# Nanobody design against a Bacillota ASCH domain-containing protein

Target, an ASCH domain-containing protein from Bacillota: MRALSLRPDYAWEVLTGEKVFEYRTWPTKHRGDLLICATAKKIEGFISRHAIVVVEVTDCQKLSDGTYAWKLDNIRCIKPFPVKGQQRLFNVDDSLIEYPCEQDIIVIDGEEYVTDQFFDQYYEALVD

Starting nanobody (VHH): QVQLVESGGGLVRTGGSLRLSCAASGSIYGIYLFKWYRQAPGLQREWIATISRSGRTRYASSVEGRFTGSRENEETVYLYLNNLEPEDTAVYYCEVVTSRRFTSYWGQGTQVTVSS

The site includes the target's helical residues Trp12, Leu15, Thr16, Asp116, Phe119, Asp120, Tyr123 and Glu124, strand residues Tyr113 and Val114, and loop residues Glu18, Glu44 to Phe46, and Cys77. Numbering is sequential along each chain, not an antibody scheme.

All structures and binding effects here are computed, not measured. Each round changes the parent sequence, meaning the best design so far. The starting nanobody cannot be placed reliably on the target.

## Round 1: L33K

Consider L33K, in CDR1. Relative to the parent sequence, predicted affinity is lowered. A hydrophobic side chain becomes a charged one, but neither design has a reliable pose to explain the loss. Leu33 stays.

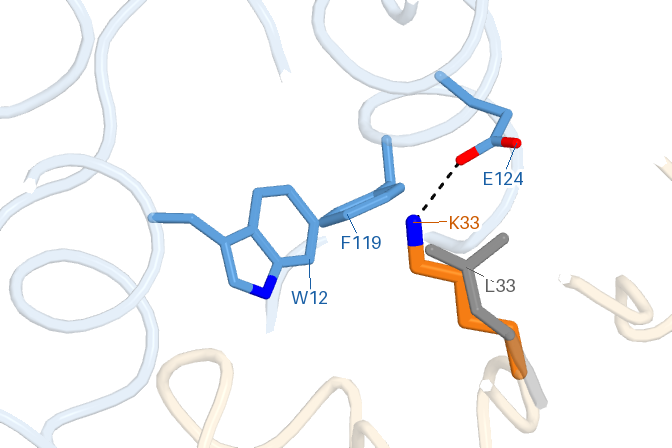
L33K near target Trp12, Phe119 and Glu124, with the old side chain gray, the new one orange and target residues blue. The close-ups each come from a single predicted structure, whose polar contacts are dashed; the text goes by what most predictions agree on, which may be fewer bonds.

## Round 2: Y29G

By the model's reckoning, the Y29G variant binds about as well as the parent sequence. It removes an aromatic side chain from CDR1, and the binding mode remains uncertain. Tyr29 is kept.

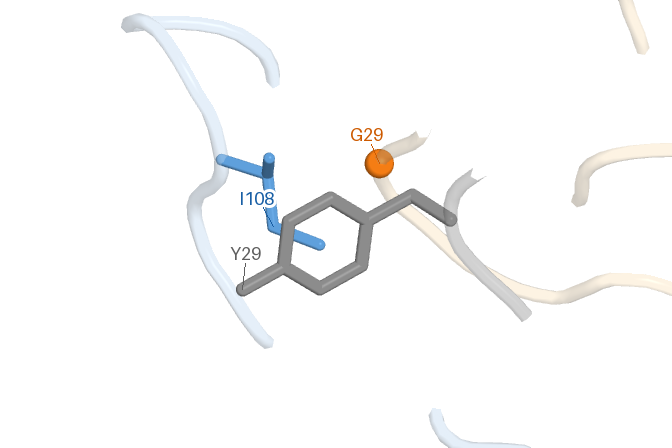
Y29G with target Ile108.

## Round 3: R101N

For R101N, in CDR3, the prediction is an improvement in affinity. A credible pose now emerges, with the binder's Asn101 just grazing target Leu15. So light a contact explains little, though a shorter, neutral side chain may fit the loop better. R101N is carried forward.

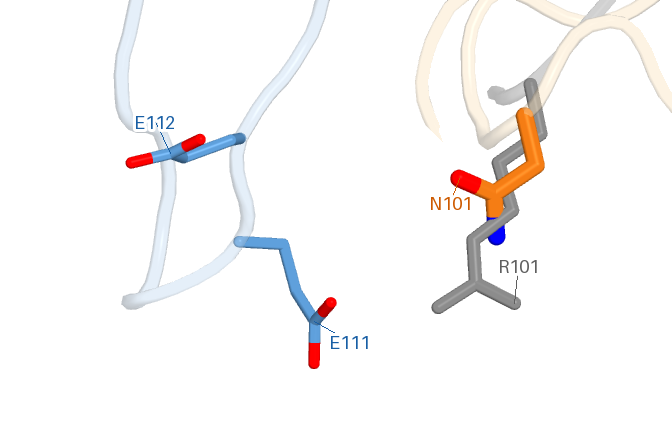
R101N with target Glu111 and Glu112.

## Round 4: S99R

Consider S99R, also in CDR3. Predicted affinity rises. The binder's Ser99 rests against target Tyr113. Arg99 extends that packing to Val114 and Asp116, forms a salt bridge with Asp116, and makes a backbone-to-backbone hydrogen bond with Val114.

Elsewhere, binder Tyr32 gains a hydrogen bond to target Asp120 and binder Val97 meets Phe119, while binder Arg53 leaves Asp116. A long, positive side chain plausibly suits this acidic patch. S99R joins the parent sequence.

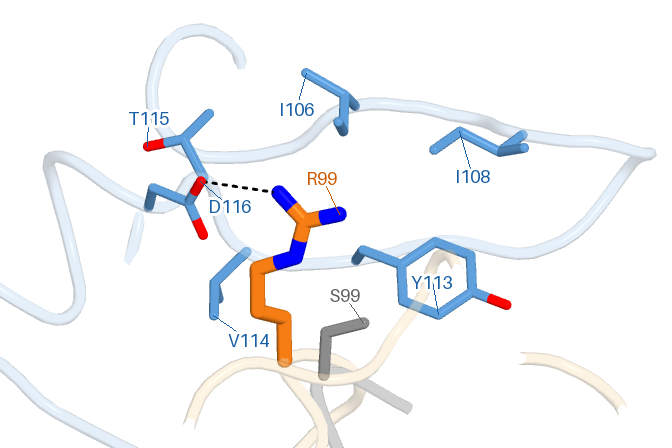
S99R with target Tyr113, Val114 and Asp116.

## Round 5: N101L

By the model's reckoning, N101L makes a much weaker binder. Like Asn101, Leu101 only brushes target Leu15, adding a faint touch on Cys77. The binder loses Ser104's backbone hydrogen bond to target Thr16, along with Tyr32's packing against Asp120 and Val97's against Phe119. Leucine seems to unsettle the interface while burying little itself. Asn101 stays.

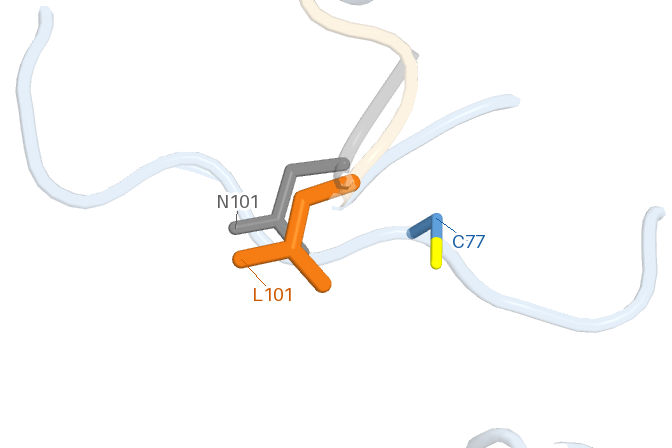
N101L with target Cys77.

## Round 6: S104P

For S104P, in CDR3, the prediction is a steep decline in affinity. The binder's Ser104 lies against target Thr16, and their backbones share a hydrogen bond. Pro104 contacts Thr16 and Glu18, but that bond disappears. Proline lacks an amide hydrogen and restricts the backbone, either of which could matter.

Binder Tyr32 also shifts from target Asp120 to Val114, and binder Trp47 leaves Phe46. The change is dropped.

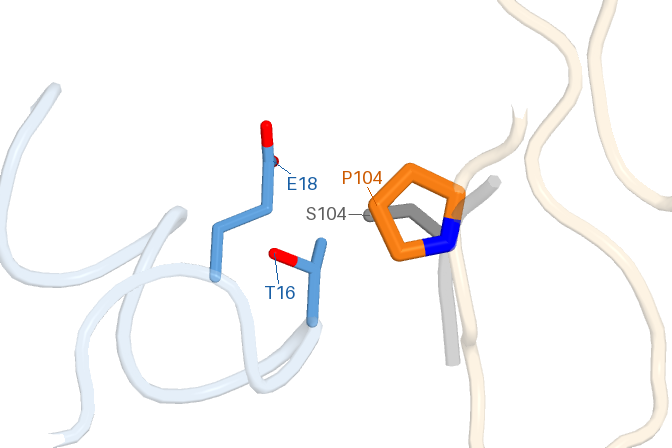
S104P with target Thr16 and Glu18.

## Round 7: F102T

Consider F102T, in CDR3. Predicted affinity falls sharply. The binder's Phe102 nestles among target Leu15, Cys77, Val114, Phe119 and Tyr123, a largely hydrophobic pocket. With the smaller, more polar threonine, the nanobody no longer docks convincingly, suggesting that the ring anchors it. Phe102 is kept.

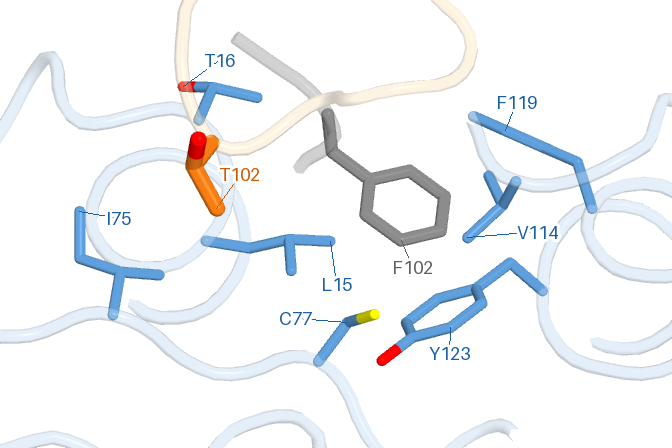
F102T laid onto the parent's pose, with target Leu15, Cys77, Val114, Phe119 and Tyr123.

## Round 8: N101Q

By the model's reckoning, the N101Q variant binds more weakly than the parent sequence. Gln101 keeps asparagine's amide and its light touch on target Leu15, and also skims Ile75 and Tyr113. Binder Tyr32 moves from target Asp120 to Val114, and binder Val97 loses Phe119.

Arginine, leucine and glutamine all trail asparagine here, so the position may need a side chain that is both compact and polar. Asn101 remains.

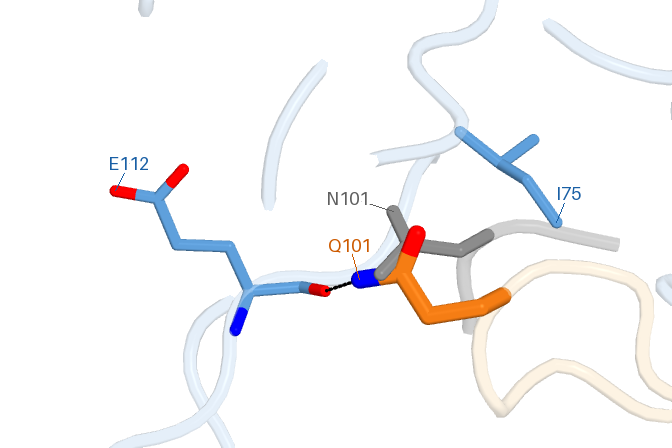
N101Q with target Ile75 and Glu112.

## Round 9: R99K

For R99K, the prediction is essentially unchanged affinity. The binder's Lys99 preserves arginine's packing against target Tyr113 and its salt bridge to Asp116, but gives up the Val114 backbone bond and the packing against Val114 and Asp116. Positive charge and reach therefore appear to matter more than the particular head group. The parent sequence keeps Arg99.

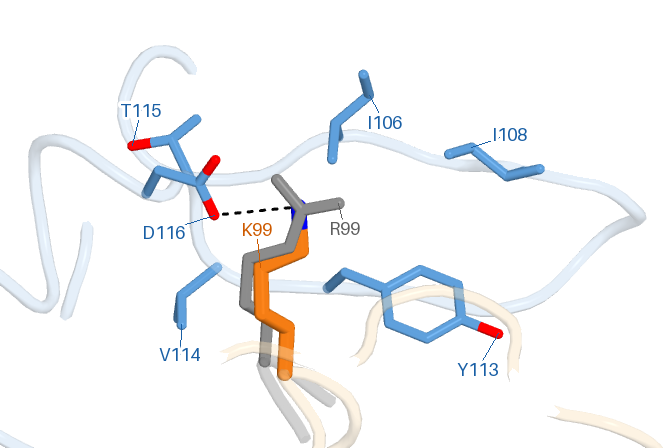
R99K with target Tyr113, Val114 and Asp116.

## Round 10: F102A

Consider F102A. Relative to the parent sequence, predicted affinity is greatly lowered. A methyl group replaces the ring that fills the target's pocket, and the pose again becomes unreliable. Alanine is nonpolar, so lost bulk is a likelier common cause than threonine's polarity. The change is discarded.

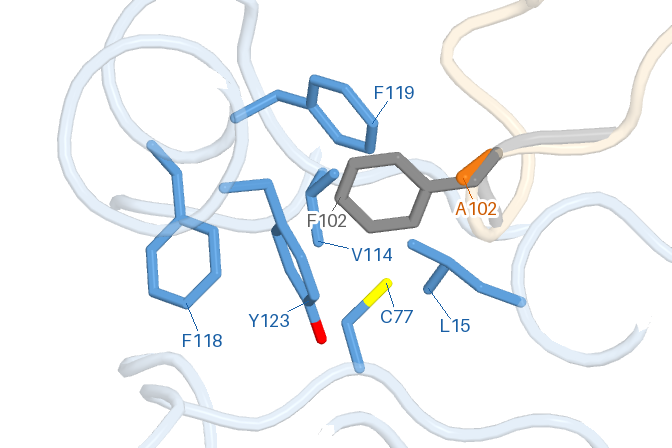
F102A with target Leu15, Cys77, Val114, Phe119 and Tyr123.

## Round 11: Y32R

By the model's reckoning, Y32R in CDR1 gives a far weaker binder. The binder's Tyr32 lies across target Asp116, Phe119 and Asp120, hydrogen bonding to the last. Arg32 instead contacts Val114 and Phe119, bonds to the Val114 backbone and forms a salt bridge with Asp116.

Binder Arg53 gains a salt bridge to target Asp120, but binder Val97 loses Trp12 and Phe119. The new charge pairs apparently cannot replace the ring and the hydrophobic packing nearby. Tyr32 stays.

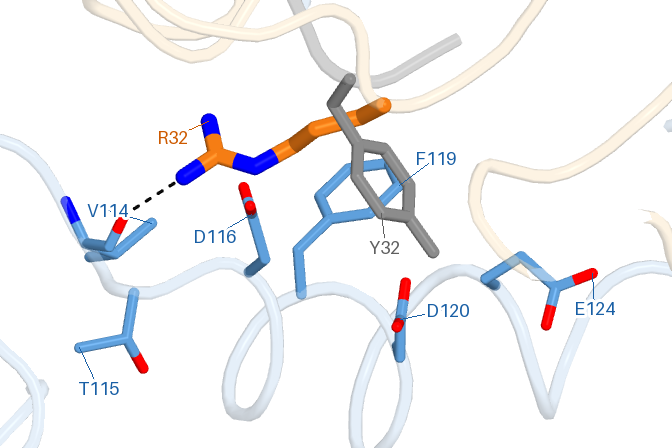
Y32R with target Val114, Asp116, Phe119 and Asp120.

## Round 12: F102W

For F102W, the prediction is a large drop in affinity. The binder's Trp102 still meets target Cys77, Val114 and Phe119, but misses Leu15 and Tyr123, which phenylalanine reaches. Binder Arg58 also loses its salt bridge and hydrogen bond to target Glu124. The larger ring probably seats poorly, pointing to a pocket selective for size and shape. Phe102 is retained.

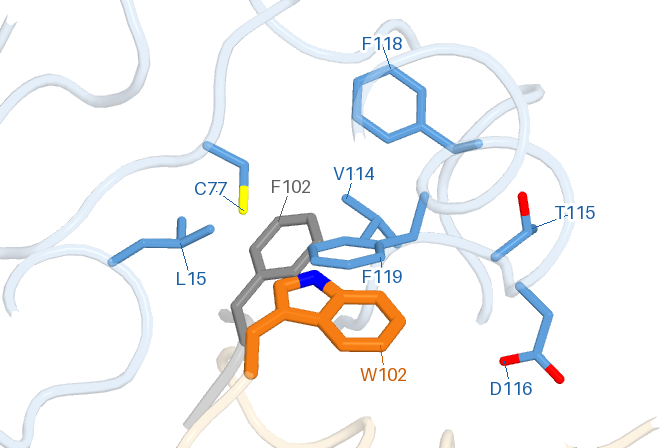
F102W with target Leu15, Cys77, Val114 and Phe119.

## Round 13: T50N

Consider T50N, in CDR2. Predicted affinity is greatly raised. The binder's Thr50 only grazes target Glu124, and Asn50 adds just a light touch on Val127.

Elsewhere, binder Lys35 gains a hydrogen bond to the backbone of target Gly45, and binder Trp47 leaves Phe46. Binder Tyr32 trades target Asp120 for packing against Val114 and a bond to its backbone. Similar Tyr32 shifts occur in variants predicted to be weaker, so the contacts do not clearly explain the gain. T50N is carried forward.

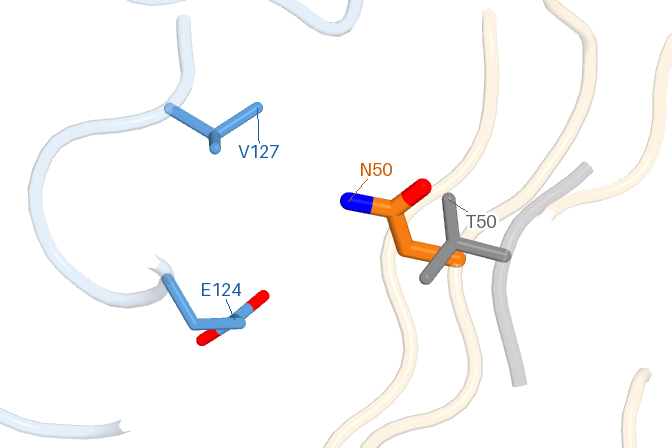
T50N with target Glu124 and Val127.

## Round 14: T103N

By the model's reckoning, T103N in CDR3 binds about as well as the parent sequence. Both side chains sit at the margin of target Thr16, and no other contacts change. This peripheral position seems to accept either small polar residue. Thr103 stays.

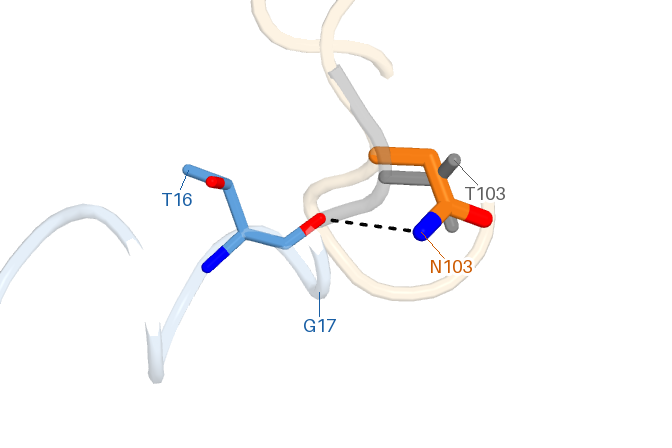
T103N with target Thr16 and Gly17.

## Round 15: S104W

For S104W, the prediction is a severe decline in affinity. In the current parent sequence, Ser104 rests against target Thr16 and hydrogen bonds to Glu18. Trp104 keeps only a packing contact with Glu18. Binder Trp106 loses its own bond to Glu18, and binder Phe102 slips from target Tyr123 toward Thr16.

The bulky ring may displace CDR3. As with proline, a hydrogen bond made by serine is lost, and the change is not kept.

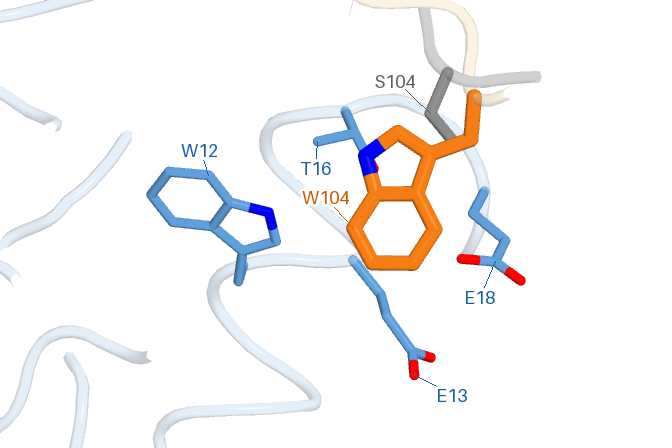
S104W with target Thr16 and Glu18.

## The resulting design

The best design overall combines R101N, S99R and T50N. It has a confidently modelled interface and is predicted to bind far better than the starting nanobody.

Final sequence: QVQLVESGGGLVRTGGSLRLSCAASGSIYGIYLFKWYRQAPGLQREWIANISRSGRTRYASSVEGRFTGSRENEETVYLYLNNLEPEDTAVYYCEVVTRRNFTSYWGQGTQVTVSS

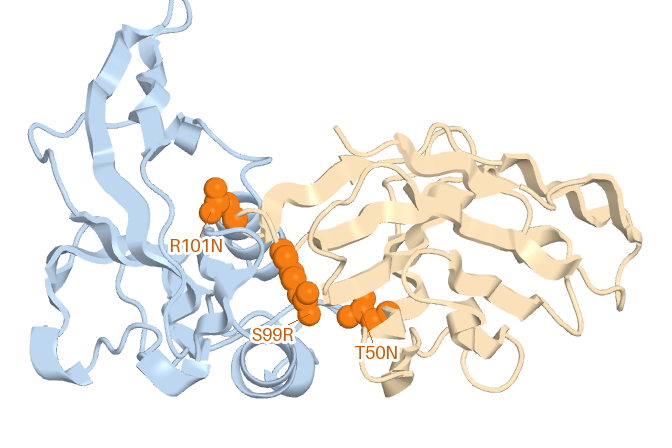
The final complex, with the target pale blue, the binder pale orange and side chains that differ from the start as orange spheres.

## What the target wants

The predictions favor phenylalanine at binder position 102, filling the pocket formed by target Leu15, Cys77, Val114, Phe119 and Tyr123. They also favor tyrosine at 32 against target Phe119, arginine or lysine at 99 beside target Tyr113 and Asp116, and serine at 104 near target Thr16 and Glu18. Asparagine is preferred at 50 and 101, although neither makes much direct contact.

Leucine is favored over lysine at binder position 33, which meets target Trp12 and Phe119 in the final model. Binder Arg53 pairs with target Asp116, and binder Arg56 and Arg58 with Glu124, but no round tests these arginines.

The predictions argue against shrinking or enlarging the ring at 102, larger side chains at 101, and proline or tryptophan at 104. They also disfavor trading Tyr32 for arginine, even beside an acidic patch.